# Fitting a minibinder to the helical face of an ANTAR domain protein

How does a small protein grip a surface that is partly greasy and partly polar? Our target, an ANTAR domain-containing protein from Cryobacterium, presents aromatic rings and aliphatic side chains interspersed with amides and charges. Covering hydrocarbon is generally favorable, but covering a polar group costs it its water, and the binder must offer something in return.

The structures and binding outcomes here are all computer predictions, not measurements.

The target sequence: MTIESRQQIRQSESWYNPQVHQATGVIIAQTHADPDEALRRLVGHAESTGCPVDAVAADVIARRITFT

The starting binder, 94 residues long: MSEENRELVKRLIELLESKVEDPEKREKLRRIAEEGLTQESADEIHEIVIESEPEVVLYIKIMYGIAQLVSEGLLSEEEASRIKSEMLRKILSR

In silico complex, binder last:
């Protein structure tokens, strides 16, 4: 999941969305995970809920979603 | 961006330079490290290194993004400082 998910997001327009990287930073603050793990959690949540990564990122920034 | 953040970003770009073999790309990275990161140069870094060092590009983009969140009041400076410290520690341990 993690390596494959990073490859998918790197080849998508979401990689150019600053909110994706902002949400990753917020997850680091919430979980103390390293950046790759935080990104994996973001993408994994999107996959498990069927939501676009961009929408999940907006929810994380707004603190509508919290990782612990 | 504070002097501490600028220094961290400079260290990240220097790490990228050490991993890139193309002389033209290395020169661009060196120039960006000396001049400082801008919106335009962040996009240049992305195109130079996306295939070879995507982890470092991720770190740079996160650094830029959390600075924007702090300026908008959506992330505290304390949280931002903790994120930067954790990323620096992990980068240096690579």

Each variant is made from the best design so far, which we call the parent, and is compared with it.

## H46N

What's the binding verdict on H46N? No real change is predicted. In the binder's third helix, H46 lies against the target's W15 and Y16 and hydrogen-bonds to both. The smaller asparagine only grazes W15, which suggests that the histidine's contacts bring little net benefit in this parent. We keep the parent, as we do after any tie.

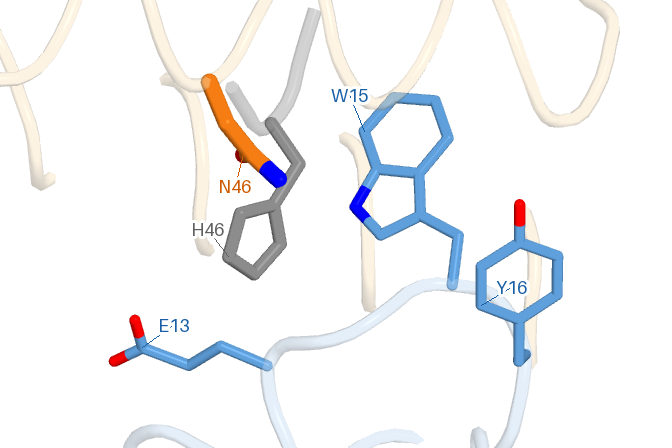
H46N beside target residues E13, W15 and Y16, with the old side chain gray, the new one orange and the target's residues blue. Throughout, dashed lines are the polar contacts of just the one model drawn; some don't hold up in repeat predictions, and the text doesn't count them.

## E86N

Is E86N a stronger binder, a weaker one, or unchanged? Unchanged, by prediction. E86, in the binder's fifth helix, hydrogen-bonds to the target's H32. The shorter, neutral asparagine gives up that bond and brushes target I28 and the stretch from H32 to P35, apparently at little cost.

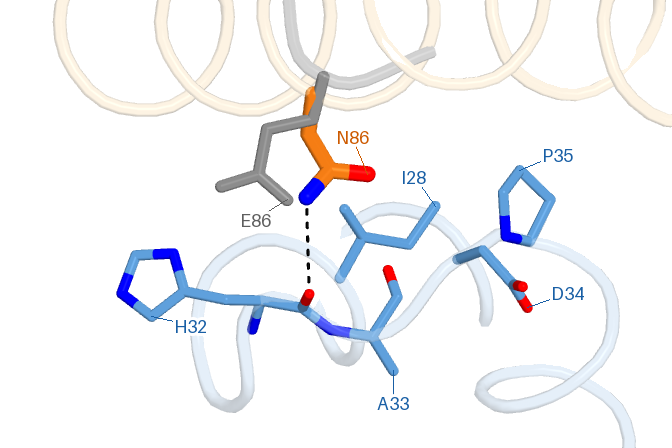
E86N with target residues I28, H32, A33, D34 and P35.

## E86D

Where should E86D rank against the parent? Level with it in modelled binding. Aspartate keeps the charge but is one methylene shorter and scarcely reaches target H32. Elsewhere, binder L58 meets target D36 and binder I62 meets target I28, without improving the ranking.

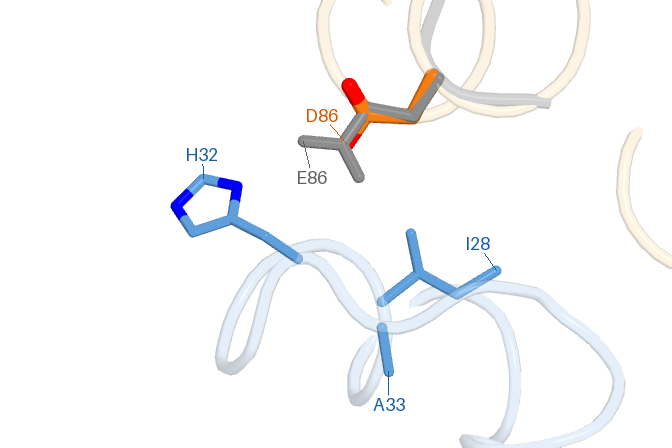
E86D with target residues I28, H32 and A33.

## E86R

What verdict does the charge reversal E86R earn? An indifferent one, with predicted binding about the same. The long arginine rests against target I28 and H32, hydrogen-bonding to H32 and to the backbone of I28 and T31. Acid, amide and base all tie here, perhaps because bonds to the target merely replace bonds to water. E86 stays.

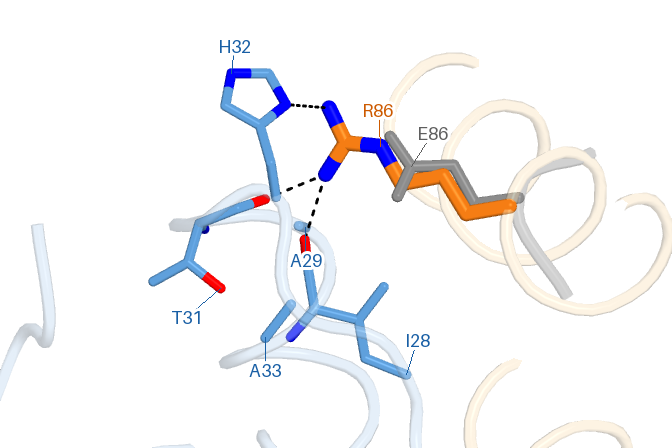
E86R with target residues I28, A29, T31, H32 and A33.

## L75K

Does L75K strengthen binding, weaken it, or leave it alone? Predicted binding is far weaker. L75 sits in the loop between the binder's fourth and fifth helices, in only glancing contact with target V26 and R63. With lysine there, the binder cannot be reliably placed on the target. Such light contacts don't explain so large a loss; possibly the leucine supports the binder's own fold. We keep L75.

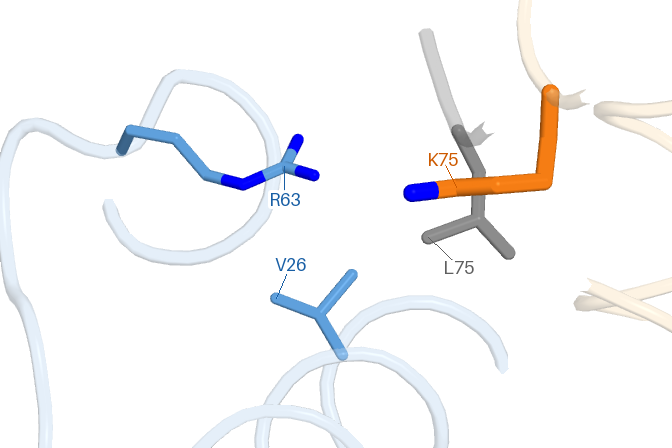
L75K laid onto the parent's pose, with target residues V26 and R63.

## E79Q

How does E79Q rank beside the parent? The two are level in computed binding. E79, in the binder's fifth helix, forms a salt bridge with target R63, whereas neutral glutamine hardly touches it. Binder L58 also gains contact with target D36. The bridge seems dispensable, as ion pairs exposed to water often are.

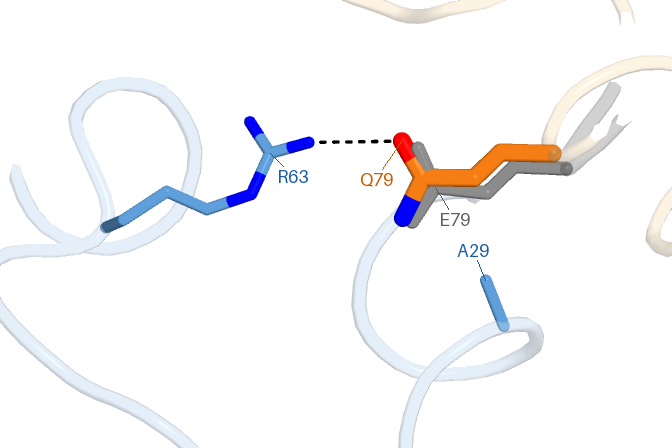
E79Q with target residues A29 and R63.

## L69F

What's the verdict on L69F? Strongly unfavorable, with much weaker binding predicted. L69, in the binder's fourth helix, leans against target Q22. The phenylalanine variant yields no trustworthy arrangement of the complex, so we have no new contacts to inspect. A reasonable inference is that the rigid ring is too bulky this close to the target helix. The parent stands.

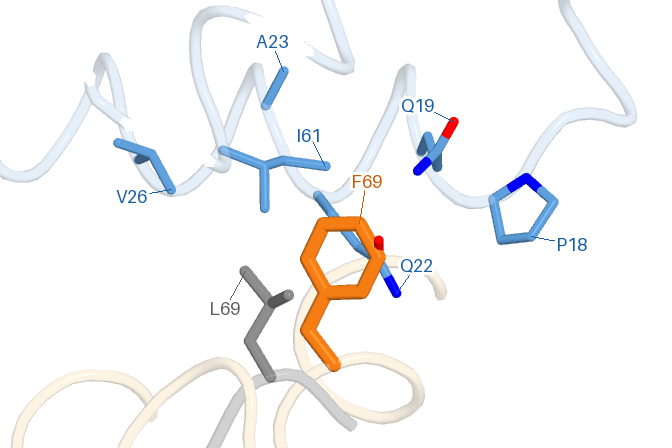
L69F laid onto the parent's pose, with target residues including Q22, V26 and I61.

## L69N

Which bin takes L69N: stronger, weaker or unchanged? Stronger, the model predicts. Leucine could only rest against target Q22. Asparagine keeps that contact and hydrogen-bonds to both the side chain and the backbone of Q22. An amide can donate and accept hydrogen bonds, so it plausibly satisfies polar groups that leucine merely covers.

The wider interface shifts too. Binder L58, I66 and Q68 gain packing against target R6, G25 and Q22, respectively. Binder H46 and I83 lose theirs against target Y16 and G25, and binder E79 loses its bridge to target R63. L69N becomes the parent.

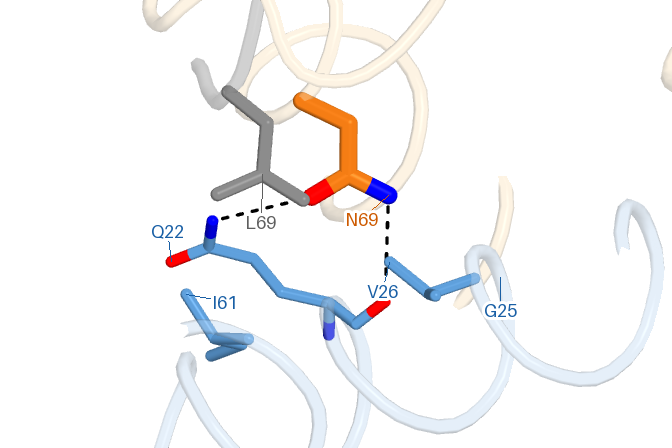
L69N with target residues Q22, G25, V26 and I61.

## E72D

Should E72D go above, below or alongside the new parent? Alongside it in predicted binding. E72, in the binder's fourth helix, also hydrogen-bonds to target Q22, and aspartate preserves the bond. Either length of acid appears to serve, and E72 is retained.

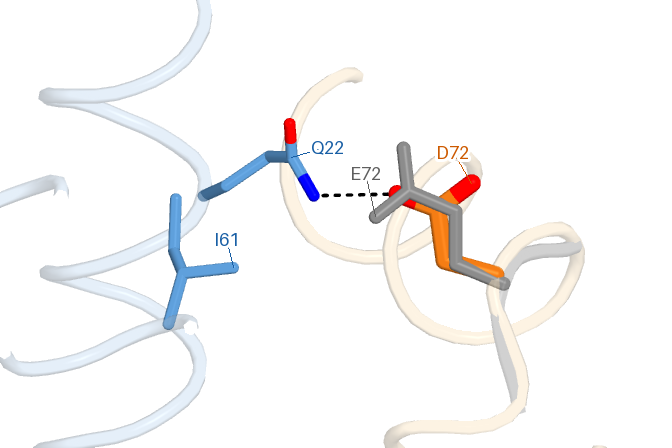
E72D with target residues Q22 and I61.

## I66F

How is I66F judged? It makes no real difference to expected binding. I66, in the binder's fourth helix, lies over target G25, and so does phenylalanine. Glycine's lack of a side chain may leave room for the ring. Binder H46, I62 and L74 pick up contacts with target Y16, I28 and V26, respectively, yet the variant does not displace the parent.

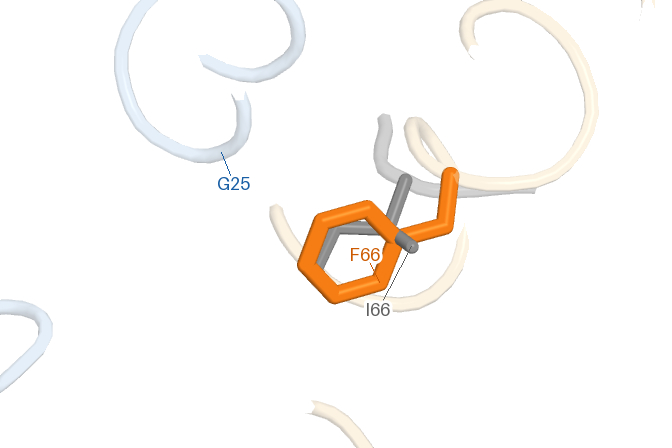
I66F with target residue G25.

## H46N and I62V

Do H46N and I62V together make a stronger binder, a weaker one, or neither? A stronger one, by prediction. In this parent, binder H46 lies against target W15 and hydrogen-bonds to it; asparagine instead bonds to both W15 and Y16. In the fourth helix, binder I62 touches target T24 and P35, while the smaller valine keeps only T24. Binder L58 loses contact with target R6.

H46N alone was neutral, but in a different parent, and I62V has no separate test, so neither gets the credit. The smaller side chains may together let the helices settle more comfortably. Both are carried forward, along with N69.

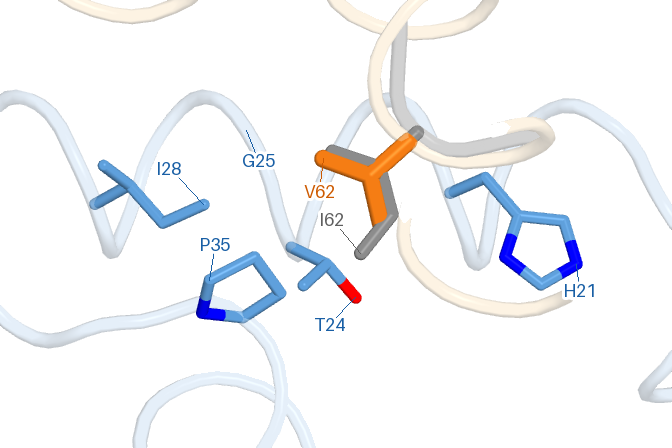
I62V with target residues H21, T24, G25, I28 and P35.

## E55Y and K90R

Where does the pair E55Y and K90R rank? Below the parent in predicted binding. E55, in the binder's fourth helix, sits near the like charge of target D36; tyrosine removes that repulsion but only skims target R10 and D36. K90, in the binder's fifth helix, forms a salt bridge with target D34, which arginine reduces to simple contact.

Binder N46 loses its hydrogen bond to target W15 and binder I50 its packing on that residue, while binder L74 gains contact with target I61. The disturbance around W15 may matter, but we cannot assign the loss to either substitution. Neither is kept.

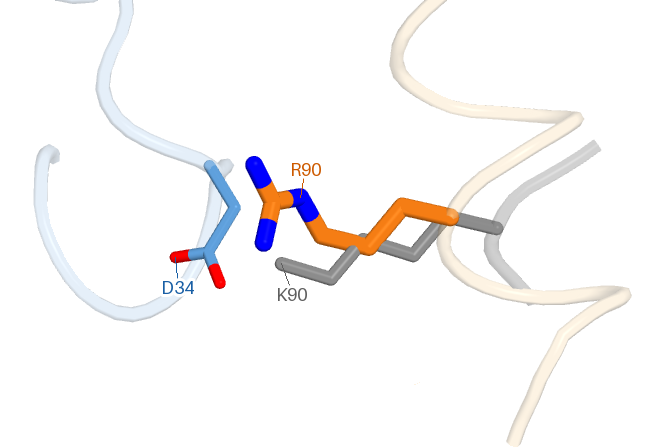
K90R with target residue D34.

## N69L

What's the verdict on the reversion N69L? Very unfavorable: computed binding is far weaker. Leucine still rests on target Q22, but its side chain cannot make asparagine's hydrogen bonds. Binder Q68 trades packing on Q22 for a hydrogen bond, and binder I50 and V57 lose contact with target R10 and W15, respectively. Tested in both directions, position 69 favors the small amide, probably for its pairing with Q22. N69 stays.

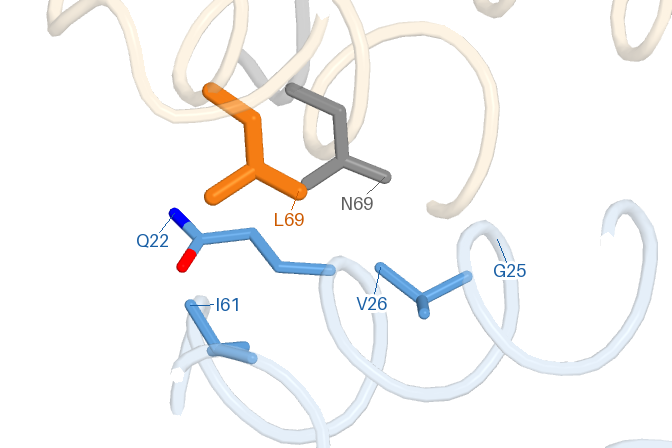
N69L with target residues Q22, G25, V26 and I61.

## K90H

Stronger, weaker or unchanged: which describes K90H? Unchanged, according to the model. Histidine, shorter and mostly neutral, loses the salt bridge to target D34 and finds no lasting contact. That bridge therefore seems to contribute little, and its loss alone is unlikely to explain the result for E55Y with K90R.

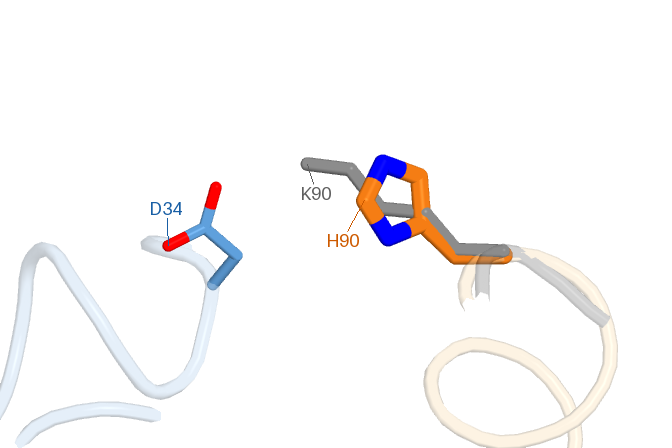
K90H with target residue D34.

## A42V

How should A42V be ranked against the parent? Above it in predicted binding. Position 42 is in the binder's third helix, and neither alanine nor valine there keeps any contact with the target. Elsewhere, binder K61 gains a hydrogen bond to the backbone of target W15, and binder I50 loses contact with target R10. Local contacts offer no explanation, though the extra bulk might adjust how the binder's helices sit. A42V joins the parent.

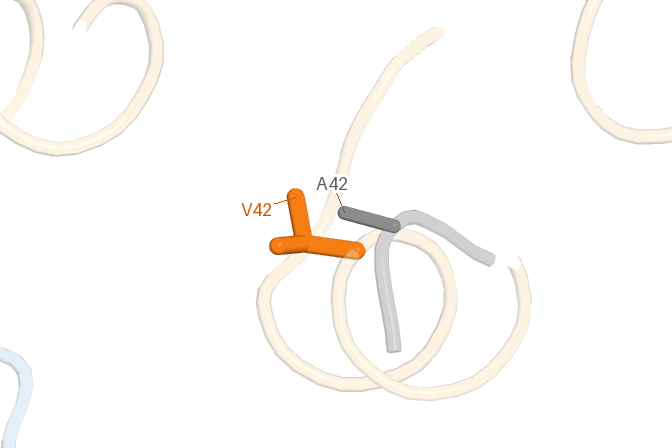
A42V, with no target residue close enough to be drawn.

## I50Q

What's the call on I50Q? Indifferent, with no real change in modelled binding. I50, in the binder's third helix, lies against target W15. Glutamine lies against target R10 instead, and binder V57 also loses its contact with W15. With both a ring and an arginine nearby, this position may suit either kind of side chain. I50 is retained.

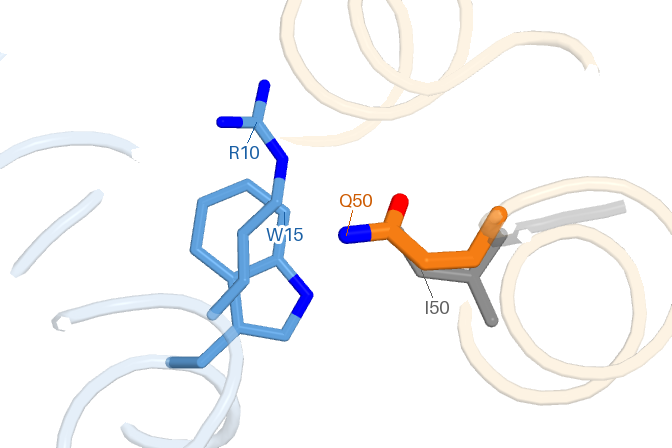
I50Q with target residues R10 and W15.

## K90L

Would you sort K90L as stronger, weaker or the same? The prediction is the same. Leucine cannot form lysine's salt bridge and only brushes target D34. As with histidine, the binder appears to manage without a positive charge here, and leucine is well suited to a helix. The parent is unchanged.

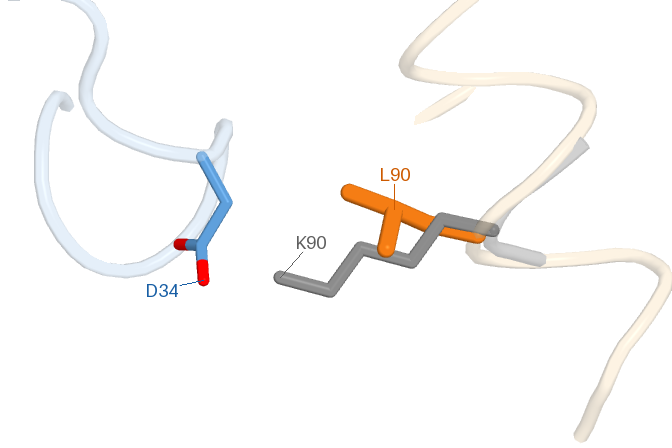
K90L with target residue D34.

## E79D and K90P

Where do E79D and K90P together stand against the parent? Below it in expected binding. Binder E79 only grazes target A29 in this parent, and aspartate makes no persistent contact. Neither does proline at 90, so the bridge to target D34 goes. Other substitutions shed that bridge harmlessly, which makes proline's disruption of the fifth helix a plausible cause, but this pair cannot separate it from E79D. Neither is kept.

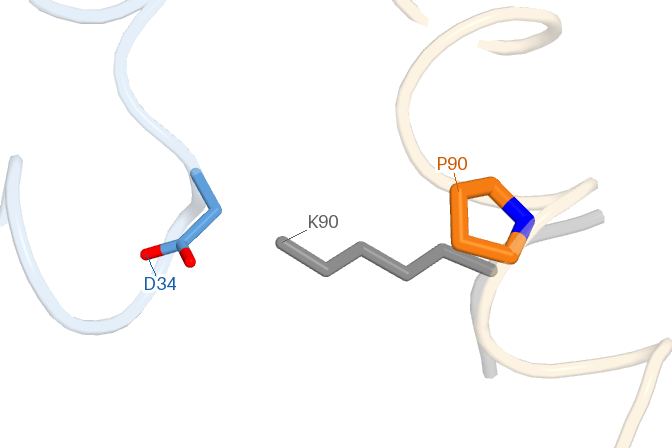
K90P with target residue D34.

## The resulting design

The best design carries A42V, H46N, I62V and L69N. Its predicted binding is far better than that of the start, and its interface is modelled with confidence.

Its sequence: MSEENRELVKRLIELLESKVEDPEKREKLRRIAEEGLTQESVDEINEIVIESEPEVVLYIKVMYGIAQNVSEGLLSEEEASRIKSEMLRKILSR

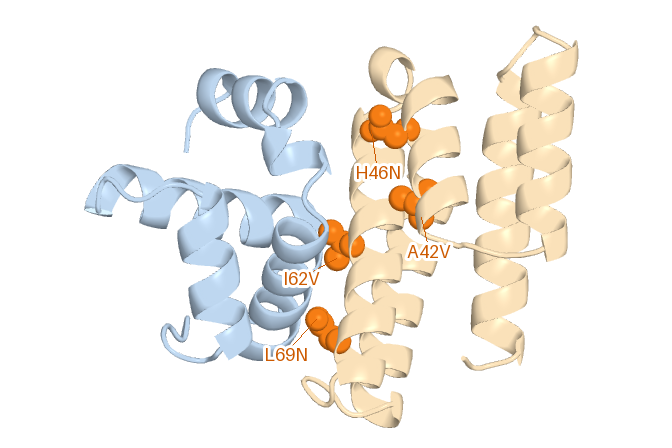
The whole final complex, with the target pale blue, the binder pale orange and the side chains that differ from the start as orange spheres.

## What does this target want?

The predictions favor a binder whose fourth helix lays hydrocarbon on the target's nonpolar surface and meets target Q22 with polar groups. The clearest preference is for a small amide at binder position 69, accompanied by Q68 and an acid of either length at 72.

Around target W15, binder I50, V57, L58 and K61 supply packing, while N46 and K61 supply hydrogen bonds. Binder V62 and I66 cover target T24 and G25, binder I83 covers target I28 and A29, and binder Y59 and M87 meet target P35. Several of these positions were never varied, so their roles rest on the modelled structure alone. Asparagine at 46 and valine at 62 are favored as a pair, and valine at 42 is favored despite making no lasting contact with the target.

Binder positions 50, 66, 79, 86 and 90 tolerate the single substitutions tried, and the charges at the last three seem to matter little. The predictions argue against leucine or phenylalanine at 69, lysine in place of the loop leucine at 75, and the pairs E55Y with K90R and E79D with K90P. They favor keeping the binder's helices and loop leucine intact, with hydrogen-bonding partners placed where it covers target Q22.